The target is Spore-associated protein A.

Target sequence: MKTTLRRLAVPVSALTLSVAGSLLATAPAHASGYSTSDICGSGYQTVRSYNVSYQTVTGAYRKLGTVYLGYNSGNGYNCAYTLKDAGLAENNFWGYPTRTGVKLLTENSTWATDYGNYKYYAGPVYRYGRDRCTKLVADVSNNSGISAHFASGWVACG

Starting binder sequence: METLEEALERIRRNRAAGGTDIAELRALPDAFFRALKDSPPPPDEMDDLVQFYAAARRALRDLR

Predicted starting complex, target first:
Amino acid sequence: MKTTLRRLAVPVSALTLSVAGSLLATAPAHASGYSTSDICGSGYQTVRSYNVSYQTVTGAYRKLGTVYLGYNSGNGYNCAYTLKDAGLAENNFWGYPTRTGVKLLTENSTWATDYGNYKYYAGPVYRYGRDRCTKLVADVSNNSGISAHFASGWVACG
Amino acid sequence: METLEEALERIRRNRAAGGTDIAELRALPDAFFRALKDSPPPPDEMDDLVQFYAAARRALRDLR
């Protein structure tokens, strides 16, 4: 019962529920209805996520989606998927095919790639990743000709 | 009890026929995990199993 509320309007751990809450991270996929375990399968948990954004003419960044890196400690595999932003107030985006893609590379492997015109997400794709660094690439387009791109350096080296 | 090879062949048949039974796709993890526990495959076979699993997960996506 630590005072997690020191200035915190909503403690991150929210300590809401013992089972679901204790987590330091709330699953962003809740807004979309898709979680990492829904997409990647049982045993996968998110270990990294990155915004897939474009820069507007005023210099501000606008997110079209999020790329997620999952890991299954039981088999040593990474999973990646690119989830379109379900909260984007844009016609003909969520639930409509737009170009969406994900690429996953782990050290000493080859790229696993999935690009297409998807309603909700690209992927999942998988590569062995225990004790290896990982790279991600993601792309999301809307129906107005705008494309967002993300590429990481080597991350998740664990 | 379905073996890993039997599960893989069932998945291959479903993909080749163009039809996908969601219950069978959701059951794949059980057969996969049972094979891992009982006799972990060599790395090359493990990669093949994971690629078939990936195809099943993407088929589930496409059914949405």

All structures and outcomes here are computed rather than measured, and each effect comes from comparing predicted interfaces.

## Candidate 1

What happens when the starting binder receives D47I and R61V, both in helix 3?

Result: The pair is predicted to be severely damaging and is dropped. D47 originally hydrogen-bonds to target Y77, while R61 forms a salt bridge with target D114, lies against Y118 and Y121, and hydrogen-bonds to the G123 backbone. The candidate has no reliable placement on the target. Neither nonpolar replacement can supply those polar bonds, a likely cause, but their separate effects are unknown.

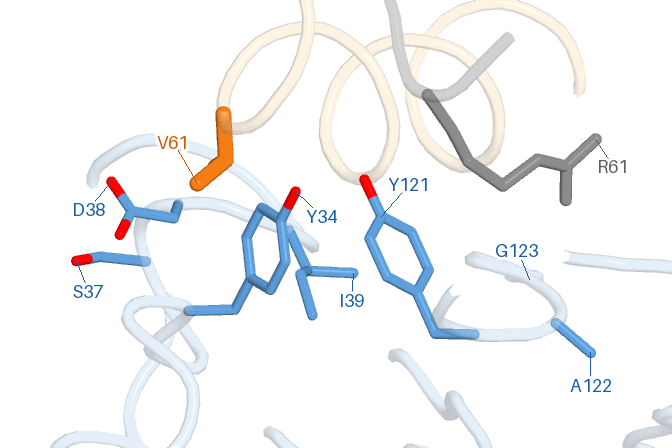
R61V is overlaid on the earlier pose, with the old side chain gray, the new one orange, and target residues including Y121 and G123 blue. Dashes in these pictures mark polar contacts in a single prediction; the text goes by what most predictions agree on, which may be fewer bonds.

## Candidate 2

How does the binder respond to M46K in helix 3?

Result: This substitution is predicted to destabilize the complex greatly, so the starting design stays. M46 rests against target Y77, whereas the lysine version finds no dependable binding position. The cost may lie in bringing a positive charge to this spot, more than in losing the methionine.

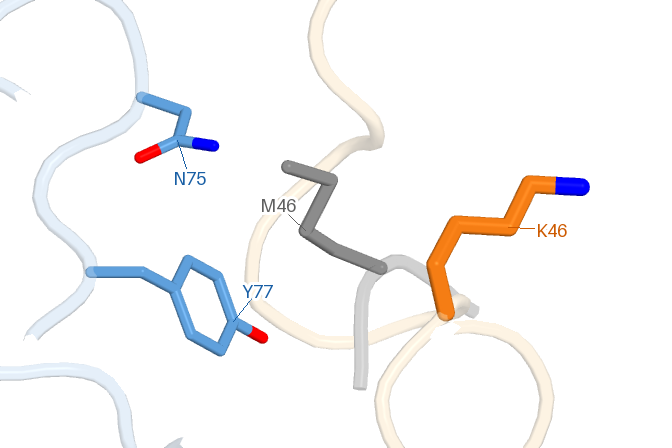
M46K is shown with target N75 and Y77.

## Candidate 3

What is the effect of F33Q in the binder's helix 2?

Result: The predicted effect is positive, and this becomes the best design so far. F33 only grazes target N72; after the binder shifts, Q33 grazes target S42. A polar amide may suit that loop better than an aromatic ring, though such faint contacts explain little.

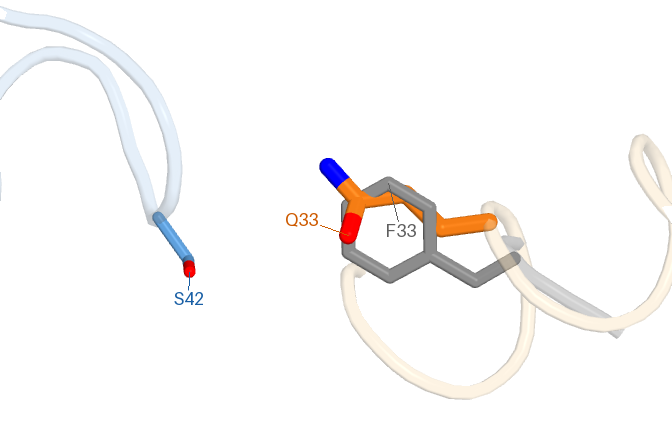
F33Q appears beside target S42, with the old binder overlaid on the new pose.

## Candidate 4

With Q33 in place, how do the binder loop substitutions E2I and P41S fare?

Result: Together they are predicted to be damaging, and neither is kept. E2 brushes target V10, while I2 has no lasting contact, nor does either residue at binder position 41. The binder moves, its Q33 gaining a hydrogen bond to the target S42 backbone and its M1 losing contact with target A9. Removing proline might loosen the loop, but the contacts single out neither substitution.

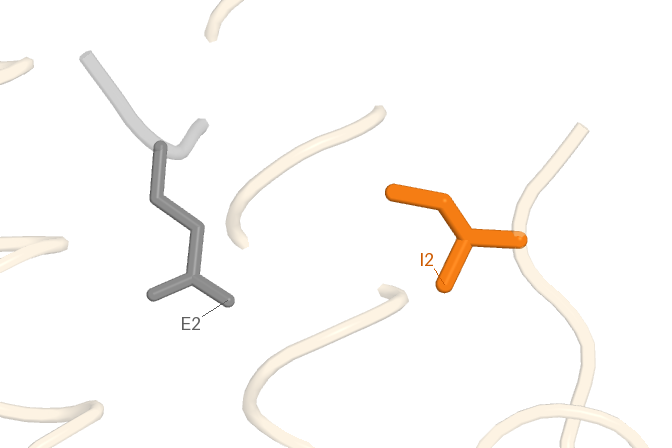
E2I is shown with the old binder overlaid on the new pose and no target residue near enough to draw.

## Candidate 5

What follows from A31F in the binder's helix 2?

Result: The predicted effect is strongly negative, so alanine stays. A31 sits against target L15, and with phenylalanine the model cannot settle on a bound arrangement. The ring is probably too large for a space that suits a methyl group.

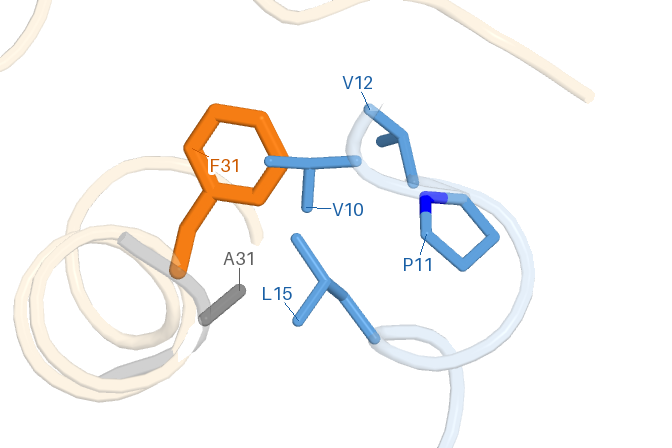
A31F is overlaid on the earlier pose near target V10, P11, V12 and L15.

## Candidate 6

How does the binder fare with E2I in a loop and R57V in helix 3?

Result: This combination is predicted to be highly damaging and is set aside. E2 has only a glancing contact with target V10, but R57 hydrogen-bonds to the backbone of target D38 and I39 and leans on P124. No convincing complex emerges afterward. Valine lacks arginine's reach and hydrogen-bond donors, making R57V a plausible cause, although it is not tested alone.

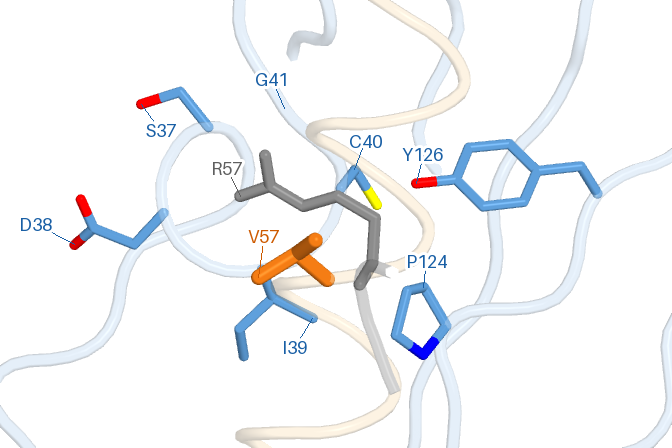
R57V is overlaid on the earlier pose among target residues including D38, I39 and P124.

## Candidate 7

What does L49W do in the binder's helix 3?

Result: It is predicted to destabilize the complex severely, and leucine is retained. L49 nestles against target T4, L5 and L8, while the tryptophan version cannot be placed with confidence. Both side chains are hydrophobic, which suggests a problem of size or shape.

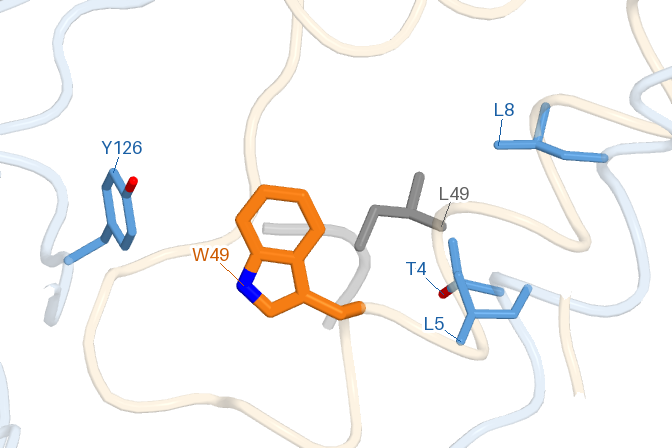
L49W is overlaid on the earlier pose with target T4, L5, L8 and Y126.

## Candidate 8

What comes of combining P29L in helix 2 with R64Q at the binder's C-terminus?

Result: The pair is predicted to be highly advantageous, and both join Q33 in the best design so far. R64 simply lies against target Y34, whereas Q64 hydrogen-bonds to it and uses its own backbone to bond with target K119. Binder R26 and Q33 also gain hydrogen bonds to the backbone of target D38 and S42, respectively. Neither P29 nor L29 keeps a steady target contact, but leucine may make a more regular helix. Either substitution, or both, could account for the gain.

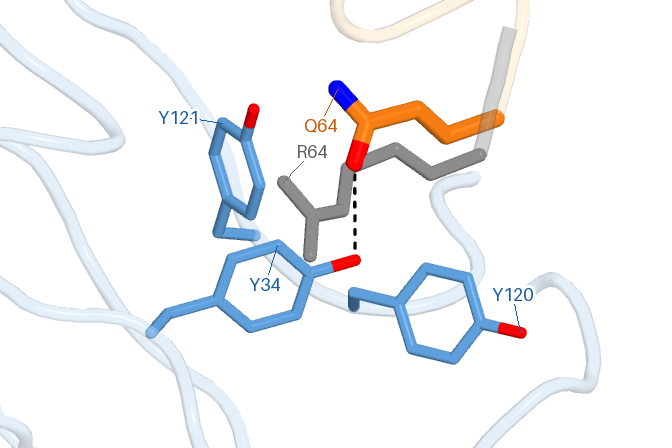
R64Q is shown with target Y34, Y120 and Y121.

## Candidate 9

How does Y53P in the binder's helix 3 affect the complex?

Result: The predicted effect is sharply negative, so tyrosine remains. Y53 hydrogen-bonds to the backbone of target C40 and presses against target Y126. With proline, no trustworthy binding mode appears. Losing the ring and hydroxyl probably matters, and proline may also distort the helix.

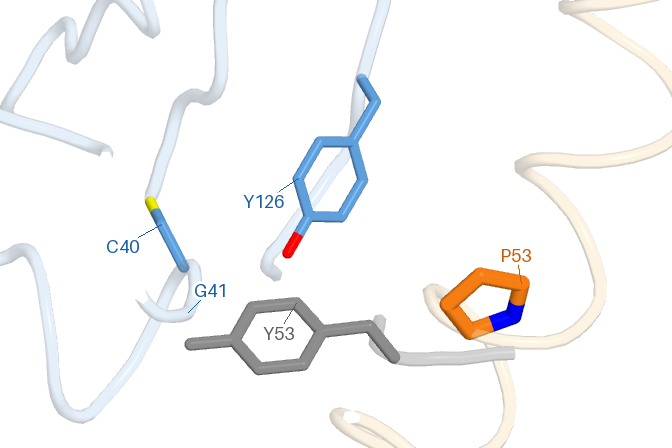
Y53P appears with target C40, G41 and Y126.

## Candidate 10

What happens when neighbors in the binder's helix 3 change together, as R57E and R58P?

Result: They are predicted to destabilize the complex greatly and are not kept. R57 hydrogen-bonds to the backbone of target D38 and I39 and touches C40, G41 and P124. R58 lies against target D114 and G123 and hydrogen-bonds to the P124 backbone. The candidate has no reliable docking position. Glutamate cannot donate hydrogen bonds to backbone carbonyls, and proline may kink the helix, so either could be responsible.

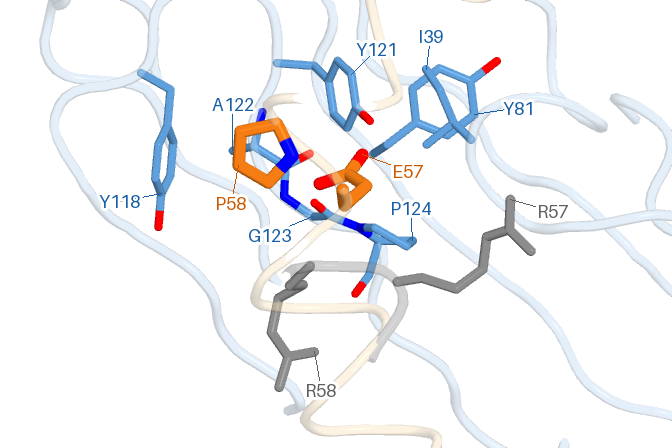
R57E and R58P are overlaid on the earlier pose near target residues including I39, G123 and P124.

## Candidate 11

What is the outcome of V50E in the binder's helix 3?

Result: Glutamate is predicted to be very damaging here, and valine stays. V50 fits against target Y77 and Y126, both in strands, and its replacement leaves the binder's placement uncertain. Burying a carboxylate against these aromatic rings would probably strip away its water with little in return.

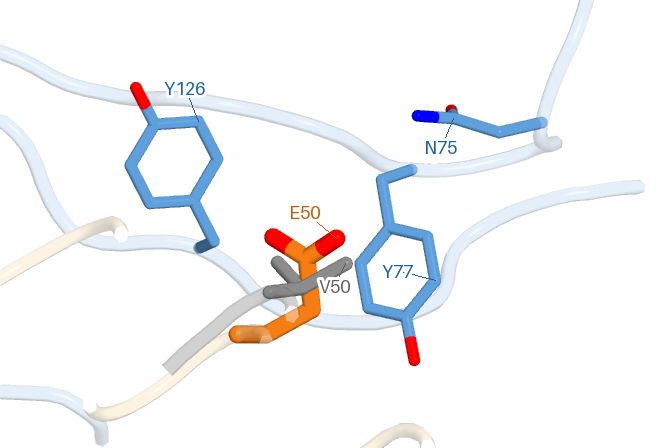
V50E is shown with target N75, Y77 and Y126.

## Candidate 12

How does the binder take L4I in helix 1?

Result: The substitution is predicted to be tolerated, leaving the best design so far unchanged. L4 has no persistent target contact, while I4 rests against target V12. That added hydrophobic contact apparently contributes too little to matter.

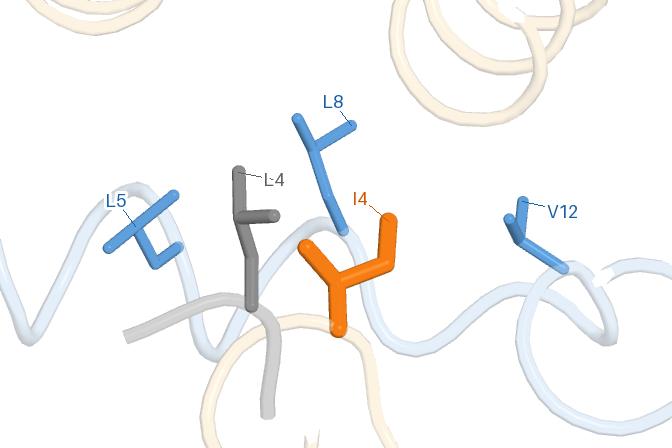
L4I appears with target L5, L8 and V12.

## Candidate 13

What do A7I in the binder's helix 1 and R34Y in helix 2 do together?

Result: Their predicted effect is about neutral, and neither is carried forward. Binder position 7 has no steady target contact before or after, and Y34 loses the faint touch that R34 makes with target S42. Although the binder shifts, both positions seem peripheral to the interface.

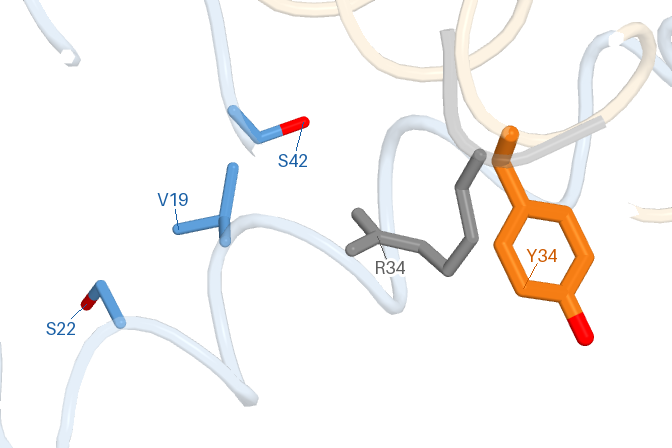
R34Y is shown with target V19, S22 and S42.

## Candidate 14

What does Y53L do in the binder's helix 3?

Result: Leucine is predicted to be severely damaging, so Y53 is retained. The tyrosine's hydrogen bond to the target C40 backbone and its packing against target Y126 disappear, and L53 makes no lasting contact. As the binder moves, its R26 loses a hydrogen bond to the target D38 backbone, and its R57 loses those to the D38 and I39 backbone. Since leucine suits helices, this suggests that the position needs tyrosine's own contacts as well as an intact helix.

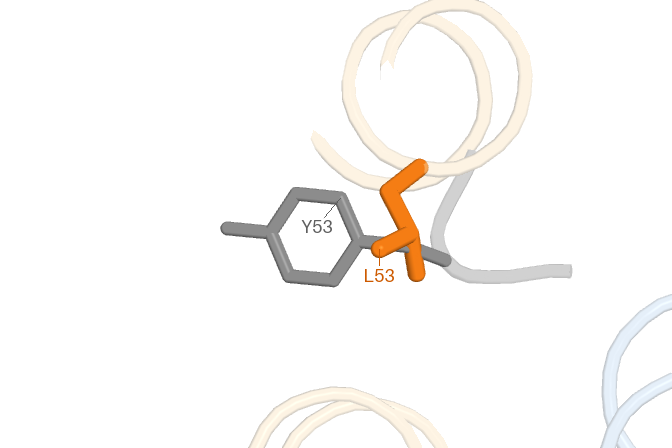
Y53L is shown with the old binder overlaid on the new pose and no target residue within drawing range.

## Candidate 15

How does D47E in the binder's helix 3 compare?

Result: The longer acid is predicted to be tolerated, with no clear gain, so D47 stays. Both residues hydrogen-bond to target Y77. Preserving that bond and the charge probably explains the similar outcome.

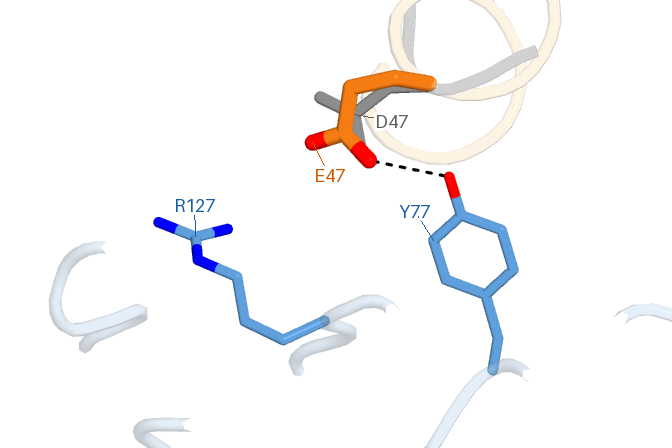
D47E appears with target Y77 and R127.

## Candidate 16

What follows from reversing a charge in the binder's helix 1 with E5R?

Result: The predicted effect is negligible, and the substitution is not adopted. E5 skims target L5, while R5 has no consistent partner. The binder shifts and loses the hydrogen bond from its Q64 backbone to target K119, suggesting that this bond is not essential.

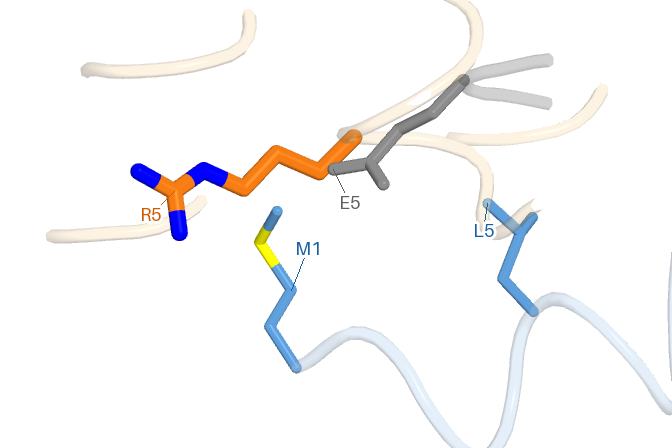
E5R is shown with target M1 and L5.

## Candidate 17

What is the effect of L36W in the binder's helix 2?

Result: Tryptophan is predicted to stabilize the complex greatly and enters the best design so far. L36 scarcely reaches target L8, whereas W36 lies against N75 in a target loop. The binder repositions, so that its Q33 packs against target G41 and S42 and gains a hydrogen bond to S42, while its R26 loses the bond to the target D38 backbone. The broad indole ring and the closer fit of Q33 plausibly outweigh that loss.

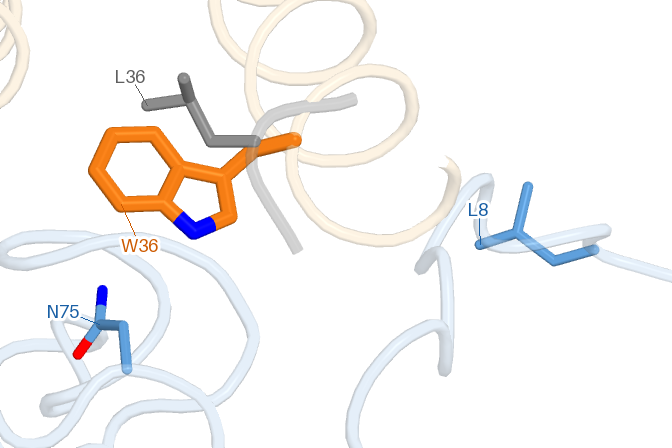
L36W appears with target L8 and N75.

## Candidate 18

With W36 in place, how does M46A in the binder's helix 3 fare?

Result: Alanine is predicted to be tolerated, but it brings no gain and M46 stays. Methionine packs against target Y77, which alanine only just reaches. That packing therefore seems dispensable, supporting the inference that M46K suffers from its charge, although the two are tested in different backgrounds.

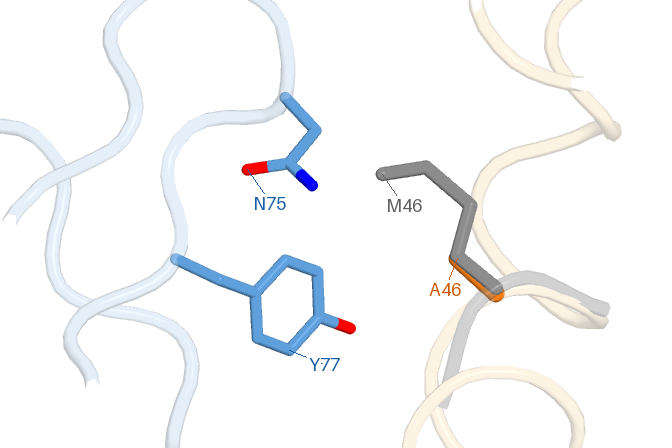
M46A is shown with target N75 and Y77.

## The overall best design

Candidate 17 is the overall best. It carries P29L, F33Q, L36W and R64Q, which together are predicted to be highly advantageous over the start, and its interface is modelled with confidence.

Final binder sequence: METLEEALERIRRNRAAGGTDIAELRALLDAFQRAWKDSPPPPDEMDDLVQFYAAARRALRDLQ

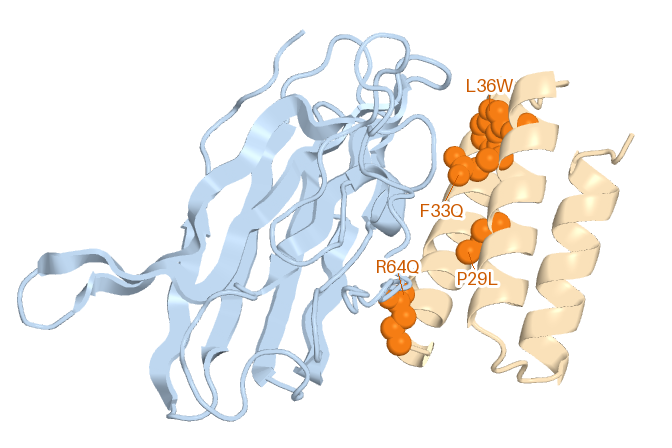
The whole final complex is shown with the target pale blue, the binder pale orange, and side chains that differ from the start as orange spheres.

## What this target wants from a binder

The predictions favor an interface carried by the binder's helix 3. Compact nonpolar V50 meets target Y77 and Y126, and binder A54 also rests on Y126. Position 53 favors tyrosine, which both packs against target Y126 and bonds to the C40 backbone. Binder R57, R58 and R61 offer long hydrogen-bond donors to the target backbone at D38, I39, G123 and P124, with R61 also pairing with target D114. These arginines appear important, though they are changed only in double substitutions. Binder position 47 accepts either acid, and position 46 accepts methionine or alanine.

Around this core, the predictions favor a large aromatic at binder position 36 against target N75, and a polar amide at 33 beside target G41 and S42. Glutamine at 64, bonding to target Y34, is favored together with leucine at 29.

They disfavor lysine at binder position 46, glutamate at 50, bulky aromatics at 31 and 49, proline within helix 3, and changes that remove Y53 or the helix 3 arginines that meet the target.